Q: What surface does the binder cover? The target is a bacterial CoA-binding domain-containing protein: MIKIDKDFYENGQVLFIGYSGGKNRPFSKMVYQAFTNNGIKVYALNNKAEGDYDIKVYGSLGELAEVPTTAYVLLKKENVPGILKELGARGIKRIQFQSSRSADASVLEACAQKGIETAVACPLMKFGSGLHRLHGFFAGVR

The starting design is an 84-residue minibinder: DKVDKRIKVLDDFAEYLLNRIKEFFNKEEIKIEEFNKLRKDYSKFYSKAQEAIEDGELTEKVYKKFIKELEKFKKRLDEIIAKR

Predicted starting complex, target first:
Amino acid sequence: MIKIDKDFYENGQVLFIGYSGGKNRPFSKMVYQAFTNNGIKVYALNNKAEGDYDIKVYGSLGELAEVPTTAYVLLKKENVPGILKELGARGIKRIQFQSSRSADASVLEACAQKGIETAVACPLMKFGSGLHRLHGFFAGVR
Amino acid sequence: DKVDKRIKVLDDFAEYLLNRIKEFFNKEEIKIEEFNKLRKDYSKFYSKAQEAIEDGELTEKVYKKFIKELEKFKKRLDEIIAKR
Repeated sequence: MIKIDKDFYENGQVLFIGYSGGKNRPFSKMVYQAFTNNGIKVYALNNKAEGDYDIKVYGSLGELAEVPTTAYVLLKKENVPGILKELGARGIKRIQFQSSRSADASVLEACAQKGIETAVACPLMKFGSGLHRLHGFFAGVR
Repeated sequence: DKVDKRIKVLDDFAEYLLNRIKEFFNKEEIKIEEFNKLRKDYSKFYSKAQEAIEDGELTEKVYKKFIKELEKFKKRLDEIIAKR
């Protein structure tokens, strides 16, 4: 596990890829709030134009005047290769994948070949509450 | 809403457990093998709870099951502490 510290979220910013917040699906919002409560500005991205999102969500990277150098990816792993190519072209430096559901060995290898630093860890392990903090405690996250 | 309330109850329970574990671990009243068992048990629970939350599957029935699992974890912790 790569340790996630303040330097990982360069300039206090993160590109949240795969934001899917809405009724009865609170997880994206929980992560969003954890980032913002800890001083990390979130630019949320989802390419489904018809989404009914509870925050501002951009449809593509081209809509952003400035793209953060760190991304958080909440996508099923089969949907990651396409966005990885675009992130690489935009000079992404670091990618945090939510879990092994968002990243397999081939994606991690592709990131390594491009010089992209990766972490496979839920942000709530560091910034979250109860359930996630206890999990983080056992994993050695402070 | 109901799902948010369920998550808050689980979070509060886990926060309580965290504080107790930290207290007794700092006093060296939890042996390393006991700590590893607690970690293993919690990791299995957490994986299931996290997936249910991510997938929007934290129904009342599933929530009640997770409460019972946390109660069982608490009982194990209390037993460890009582041996000291």

A: Mainly the target's helix from Gly130 to Phe138, which offers hydrophobic side chains such as Leu131, Leu134, Phe137 and Phe138. Nearby lie its Phe27 and Met30, and the polar Gln98 and Arg101. The binder's first two helices make most of the contacts. All structures and binding effects here are computed, not measured. Each candidate changes the binder and is compared with the baseline, the best design so far.

Q: Take D11A, L38F and E54L. Asp11 hydrogen-bonds to target Ser129 and the Leu131 backbone, and Leu38 touches target Phe138. Glu54 meets target Phe27, hydrogen-bonds to Gln98 and forms a salt bridge with Arg101.

A: The candidate underperforms badly in silico, and its placement on the target is uncertain. Alanine and leucine cannot make those polar bonds, which may contribute. The starting design remains the baseline.

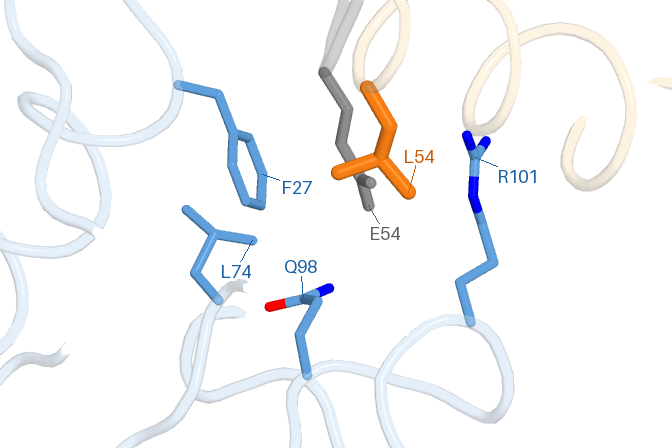
E54L near target Phe27, Gln98 and Arg101, with the old side chain gray, the new one orange and the target's residues blue. In every panel, a dashed line is a polar contact in that particular model; the text goes by what most predictions agree on, which may be fewer bonds.

Q: What about A14L, L18M, F35Q and F73Y? Ala14 lies against target Gly130 and Leu131, and Leu18 against Arg133, Leu134 and Phe137. Phe35 touches target Phe137 and Phe138, and Phe73 the latter.

A: This is a poorer predicted binder, with no reliable pose. Leucine may crowd the target helix at Gly130, and glutamine removes an aromatic contact.

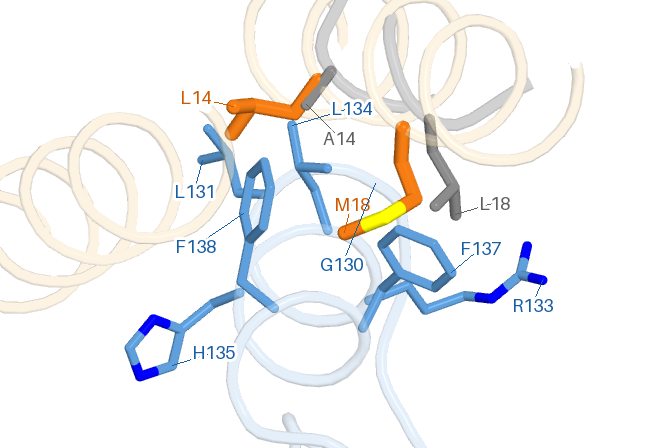
L18M and A14L, overlaid on the baseline pose, near target Gly130, Leu131, Leu134 and Phe137.

Q: And D11Y, Y42F and F73H? Asp11 has its hydrogen bonds, and Phe73 touches target Phe138. Tyr42 bonds to the target's Leu131 backbone and rests against Leu134, His135 and Phe138.

A: Predicted affinity is about unchanged, so the baseline stays. The binder shifts: Tyr11 meets target Met30, Leu131 and His132, while Phe42 and His73 make no lasting contact. New packing, including binder Leu18 against target His135 and Phe138, may offset the losses.

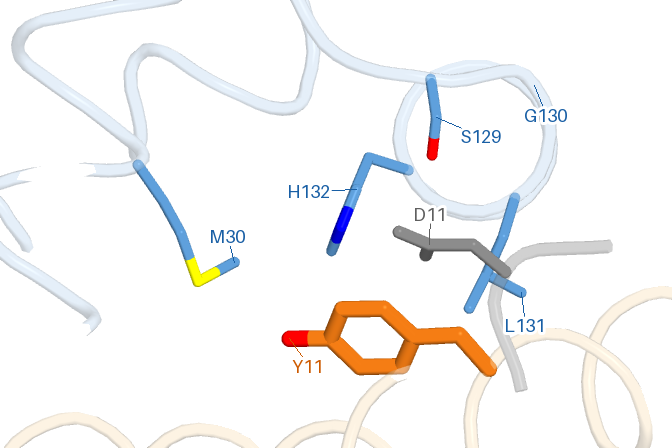
D11Y near target Met30, Ser129, Leu131 and His132.

Q: How do D11T, A14L, R39K and I53T fare? Asp11 and Ala14 sit by target Gly130 and Leu131, Arg39 touches target Phe138, and Ile53 covers target Phe27 and Met30.

A: They are expected to reduce affinity sharply. No dependable pose emerges, though crowding at position 14 and weaker hydrophobic packing at 53 are plausible causes.

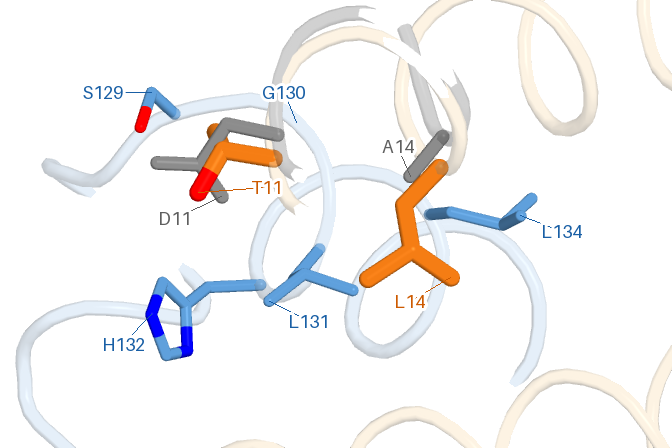
D11T and A14L, overlaid on the baseline pose, near target Ser129, Gly130 and Leu131.

Q: Consider D11Q, L17W and Y46T. Asp11 bonds to target Ser129, and Leu17 grazes target Leu134. Tyr46 contacts target Leu131, His132 and His135, hydrogen-bonding to His132.

A: The modelled interface deteriorates greatly, leaving the binder's position unclear. Threonine is probably too short to replace the tyrosine's ring and bond.

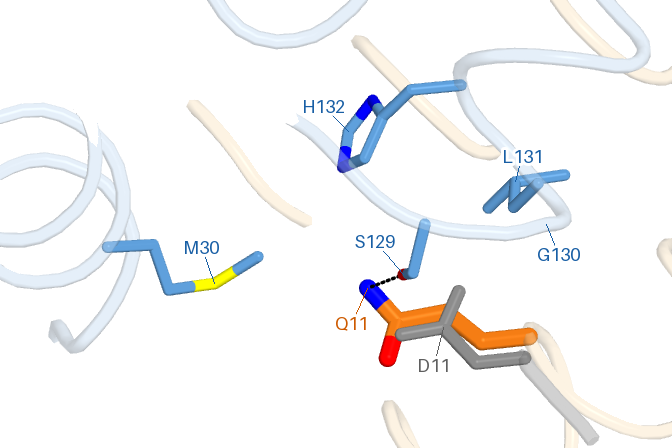
D11Q near target Ser129, Gly130 and Leu131.

Q: What of D11E, Y42F and Y46T? Asp11 and Tyr42 both bond to the target's Leu131 backbone, and Tyr46 to its His132.

A: This candidate underperforms in silico and has no trustworthy pose. Both tyrosines lose their hydrogen bonds to the same target helix, which may be too much at once.

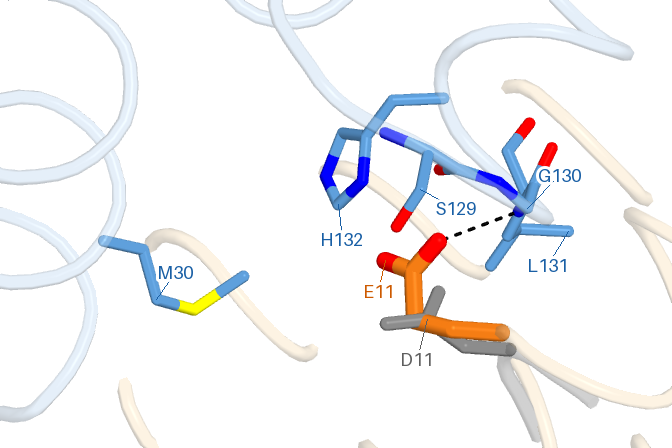
D11E near target Ser129, Leu131 and His132.

Q: How about I21F, Y42F, E51R and E54S? Ile21 touches target Phe137 and Phe138, and Tyr42 bonds to the target backbone. Glu51 skims target Arg101, with which Glu54 forms a salt bridge.

A: The result is a much poorer predicted binder, without a settled placement. Removing acids and adding a positive charge beside the target's arginine could cause repulsion.

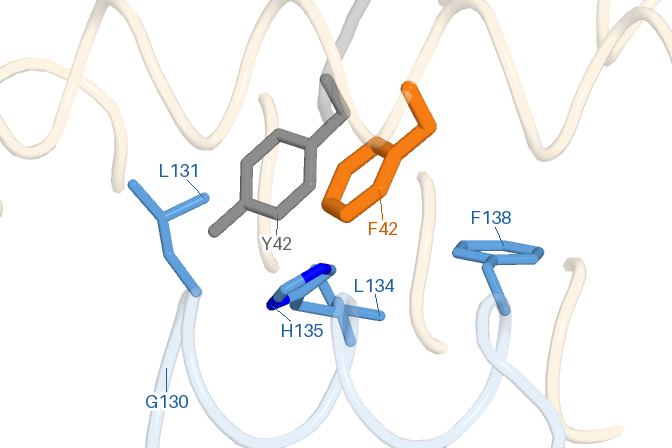
Y42F near target Leu131, Leu134, His135 and Phe138.

Q: And I21S, F35L and D55S? Ile21 and Phe35 both contact target Phe137 and Phe138, while Asp55 pairs with target Arg101.

A: A large drop in affinity is expected. The pose is uncertain, but smaller side chains would plausibly leave the target's rings less covered, and serine cannot form the salt bridge.

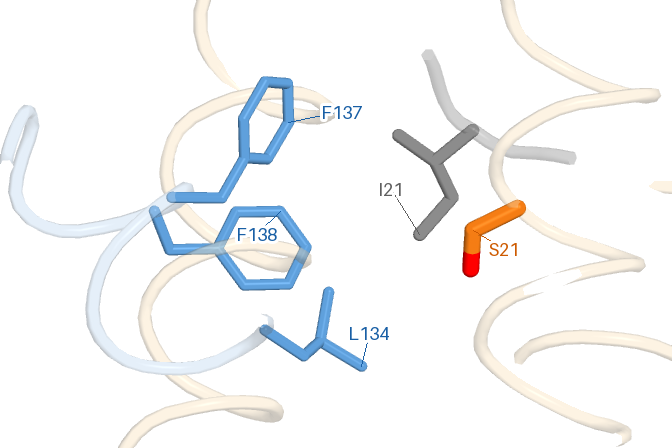
I21S, overlaid on the baseline pose, near target Leu134, Phe137 and Phe138.

Q: What happens with E15P, Y42S and I53V? Glu15 bonds to the target's Gly130 backbone and pairs with Arg133. Tyr42 lies along that target helix, and Ile53 touches target Phe27 and Met30.

A: The modelled interface deteriorates severely, with no clear binding arrangement. Proline tends to disrupt helices, and serine gives up a large packing surface.

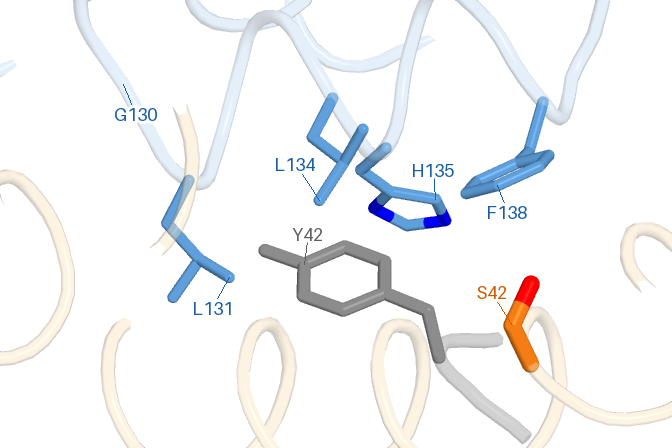
Y42S near target Leu131, Leu134, His135 and Phe138.

Q: Take D4E, R39K and E51D. Asp4 only brushes target Pro26, Arg39 rests on target Phe138, and Glu51 skims target Arg101.

A: This candidate outperforms the baseline in silico and replaces it, carrying all three changes forward. The longer Glu4 packs against target Pro26 and forms a salt bridge with Lys29. Lys39 adds a hydrogen bond to the target's Phe138 backbone, and Asp51 forms a salt bridge with Arg101. Each change keeps its charge, so better-suited reach probably explains the gain, though none is tested alone.

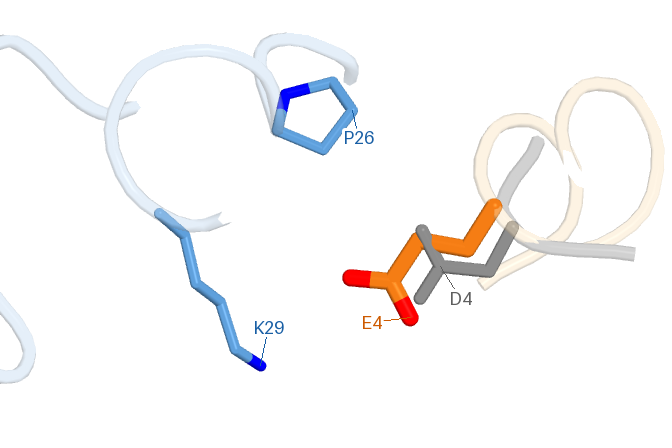
D4E near target Pro26 and Lys29.

Q: What about F24H, F45K, A49V and E54Q? Phe24 and Ala49 have no regular target contact, and Phe45 touches target Leu131. Glu54 meets target Phe27 and bonds to Gln98 and Arg101.

A: This is a far better predicted binder and becomes the baseline, with all four changes kept. Gln54 lies against target Phe27 and Leu74, while His24 and Lys45 make no lasting contact. Binder Phe66 now reaches target Leu131, and Val49 grazes it. Repacking around that leucine may help, but the contacts hardly explain so large a gain: the salt bridges from binder positions 15 and 54 disappear, as does some packing by Glu4 and Ile21.

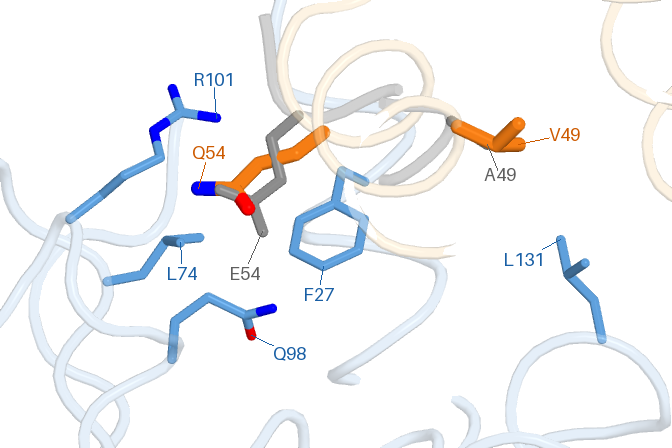
E54Q and A49V near target Phe27, Leu74, Arg101 and Leu131.

Q: How do D11E, A14D, K22F and Y42F fare? Asp11 and Tyr42 bond to the target's Leu131 backbone, and Ala14 touches its Gly130, Leu131 and Leu134. Lys22 rests on target Phe137, near the like-charged Arg133.

A: Predicted binding holds about level, and the baseline stays. The binder shifts, so that Glu11 bonds to target His132 and Asp14 to His135. Phe22 meets target Leu134 and Phe138, and Phe42 touches His135. These contacts seem to compensate for the lost backbone bonds.

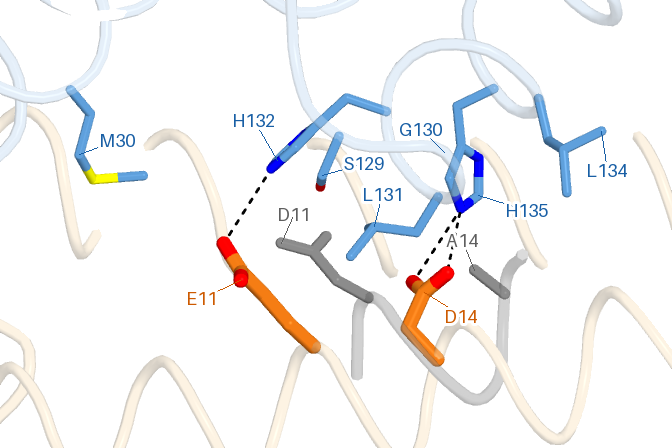
D11E and A14D near target Leu131, His132 and His135.

Q: And E15W, L38M and F73Y? Glu15 bonds to the target's Gly130 backbone, while Leu38 and Phe73 touch target Phe138.

A: The modelled interface deteriorates. Trp15 lies against target Gly130 and Arg133 without the hydrogen bond. Tyr73 still meets target Phe138, but Met38 only brushes it. The lost bond and looser packing may both matter.

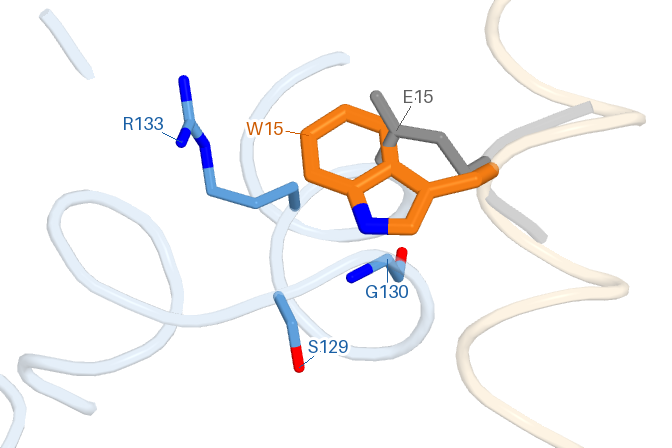
E15W near target Ser129, Gly130 and Arg133.

Q: Consider L10I, K39E, Q50N and G56L. Leu10 touches target Leu131, and Lys39 bonds to the target's Phe138 backbone. Gln50 contacts target Phe27 and bonds to His132, while Gly56, in a loop, skims target Asn24.

A: The candidate underperforms by a wide margin in silico. Ile10 keeps its contact and Leu56 reaches target Arg25 and Pro26, but both hydrogen bonds vanish. Glu39 cannot donate to a backbone carbonyl, and Asn50 seems too short, only grazing its target neighbours.

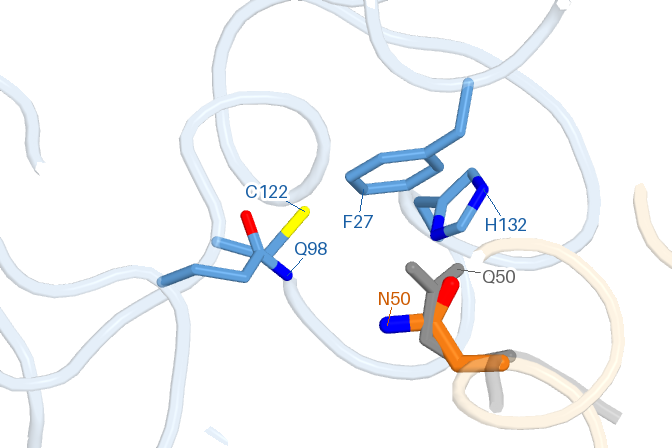
Q50N near target Phe27, Gln98 and His132.

Q: What of D11A, K39R, Y46L and Q54E? Asp11, Lys39 and Tyr46 bond to target Ser129, Phe138 and His132 respectively, and Gln54 touches target Phe27 and Leu74.

A: Together they are expected to reduce affinity greatly. The binder moves: Ala11 makes only glancing contacts, Arg39 has no lasting one, and Leu46 meets target Leu134 instead. Glu54 regains its bonds to target Gln98 and Arg101, apparently too little to offset the losses along the main target helix.

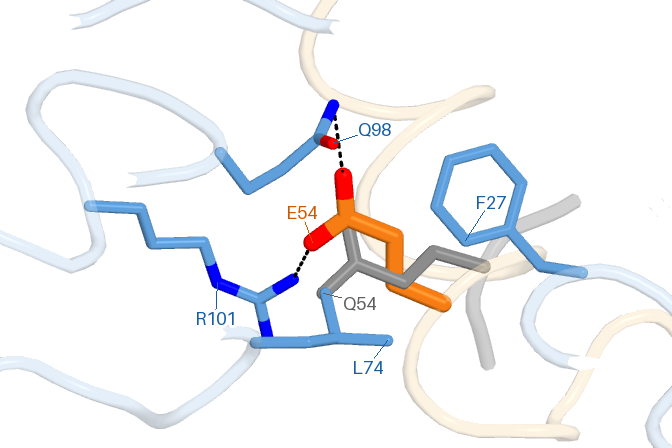
Q54E near target Phe27, Leu74, Gln98 and Arg101.

Q: How about A14L, N19E, F35L and Y42F? Ala14 sits against target Gly130, and Asn19 has no regular contact. Phe35 touches target Phe137 and Phe138, and Tyr42 bonds to the target's Leu131 backbone.

A: This is a much poorer predicted binder, with an unreliable pose. Every candidate with Leu14 has lost ground, suggesting a poor fit there, though it never appears alone.

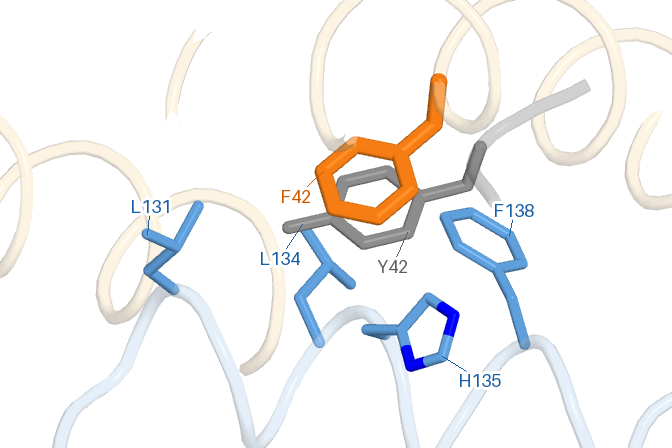
Y42F near target Leu131, Leu134, His135 and Phe138.

Q: And E15K, Q54N and D55A? Glu15 bonds to the target's Gly130 backbone, Gln54 touches target Phe27 and Leu74, and Asp55 pairs with target Arg101.

A: The modelled interface deteriorates sharply, and no firm placement emerges. Lys15 would bring positive charge near target Arg133, and alanine removes a salt bridge, so charge may be responsible.

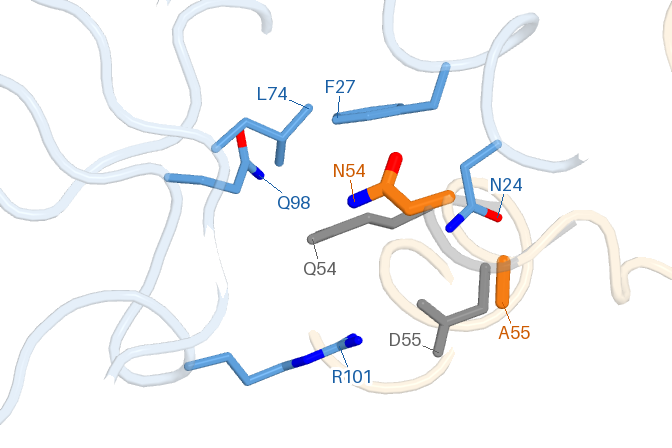
Q54N and D55A, overlaid on the baseline pose, near target Phe27, Leu74 and Arg101.

Q: What happens with A14R, Y42F and E57Y? Ala14 and Tyr42 both contact target Leu131 and Leu134, while Glu57, in a loop, brushes target Lys23.

A: The candidate underperforms heavily in silico, with its pose in doubt. Arginine may be too large for alanine's space, and phenylalanine lacks the hydroxyl that bonds to the target backbone.

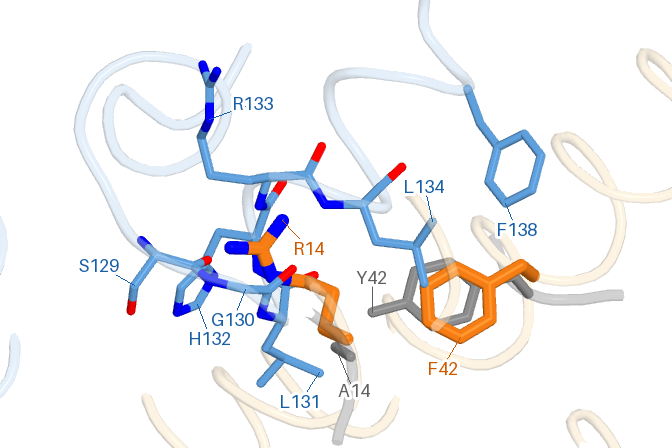
Y42F and A14R, overlaid on the baseline pose, near target Gly130, Leu131 and Leu134.

Q: Which design is best overall?

A: The one carrying D4E, F24H, R39K, F45K, A49V, E51D and E54Q. It is a far better predicted binder than the start, and its interface is modelled with confidence.

Its sequence is: DKVEKRIKVLDDFAEYLLNRIKEHFNKEEIKIEEFNKLKKDYSKKYSKVQDAIQDGELTEKVYKKFIKELEKFKKRLDEIIAKR

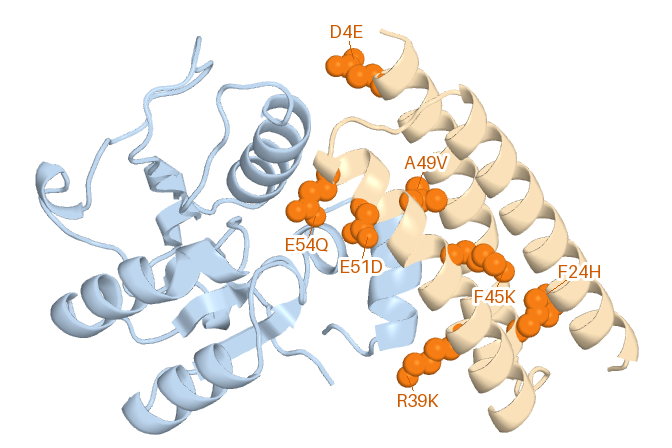
The final complex, with the target pale blue, the binder pale orange and side chains that differ from the start as orange spheres.

Q: What does this target want from a binder?

A: The predictions favor hydrophobic cover along its main helix, pinned by hydrogen bonds. Binder Leu10 and Phe66 cover target Leu131, while binder Leu18, Phe35, Leu38 and Phe73 contact the patch formed by target Leu134, Phe137 and Phe138. A small Ala14 lets the binder sit close.

Binder Asp11, Glu15, Lys39 and Tyr42 bond to the target backbone, and binder Tyr46 and Gln50 to target His132. To the side, the favored design sets Ile7 and Ile53 against target Met30, Gln54 against target Phe27 and Leu74, and the short acids Asp51 and Asp55 beside target Arg101.

Because changes come in groups, individual roles remain inferences. Replacing binder Asp11 or Tyr42 at best breaks even, and then with a shifted pose. The predictions argue against leucine or arginine at binder position 14, smaller side chains at 35, 46 or 53, proline within a helix, and losing Asp55 or adding positive charge near the target's arginines.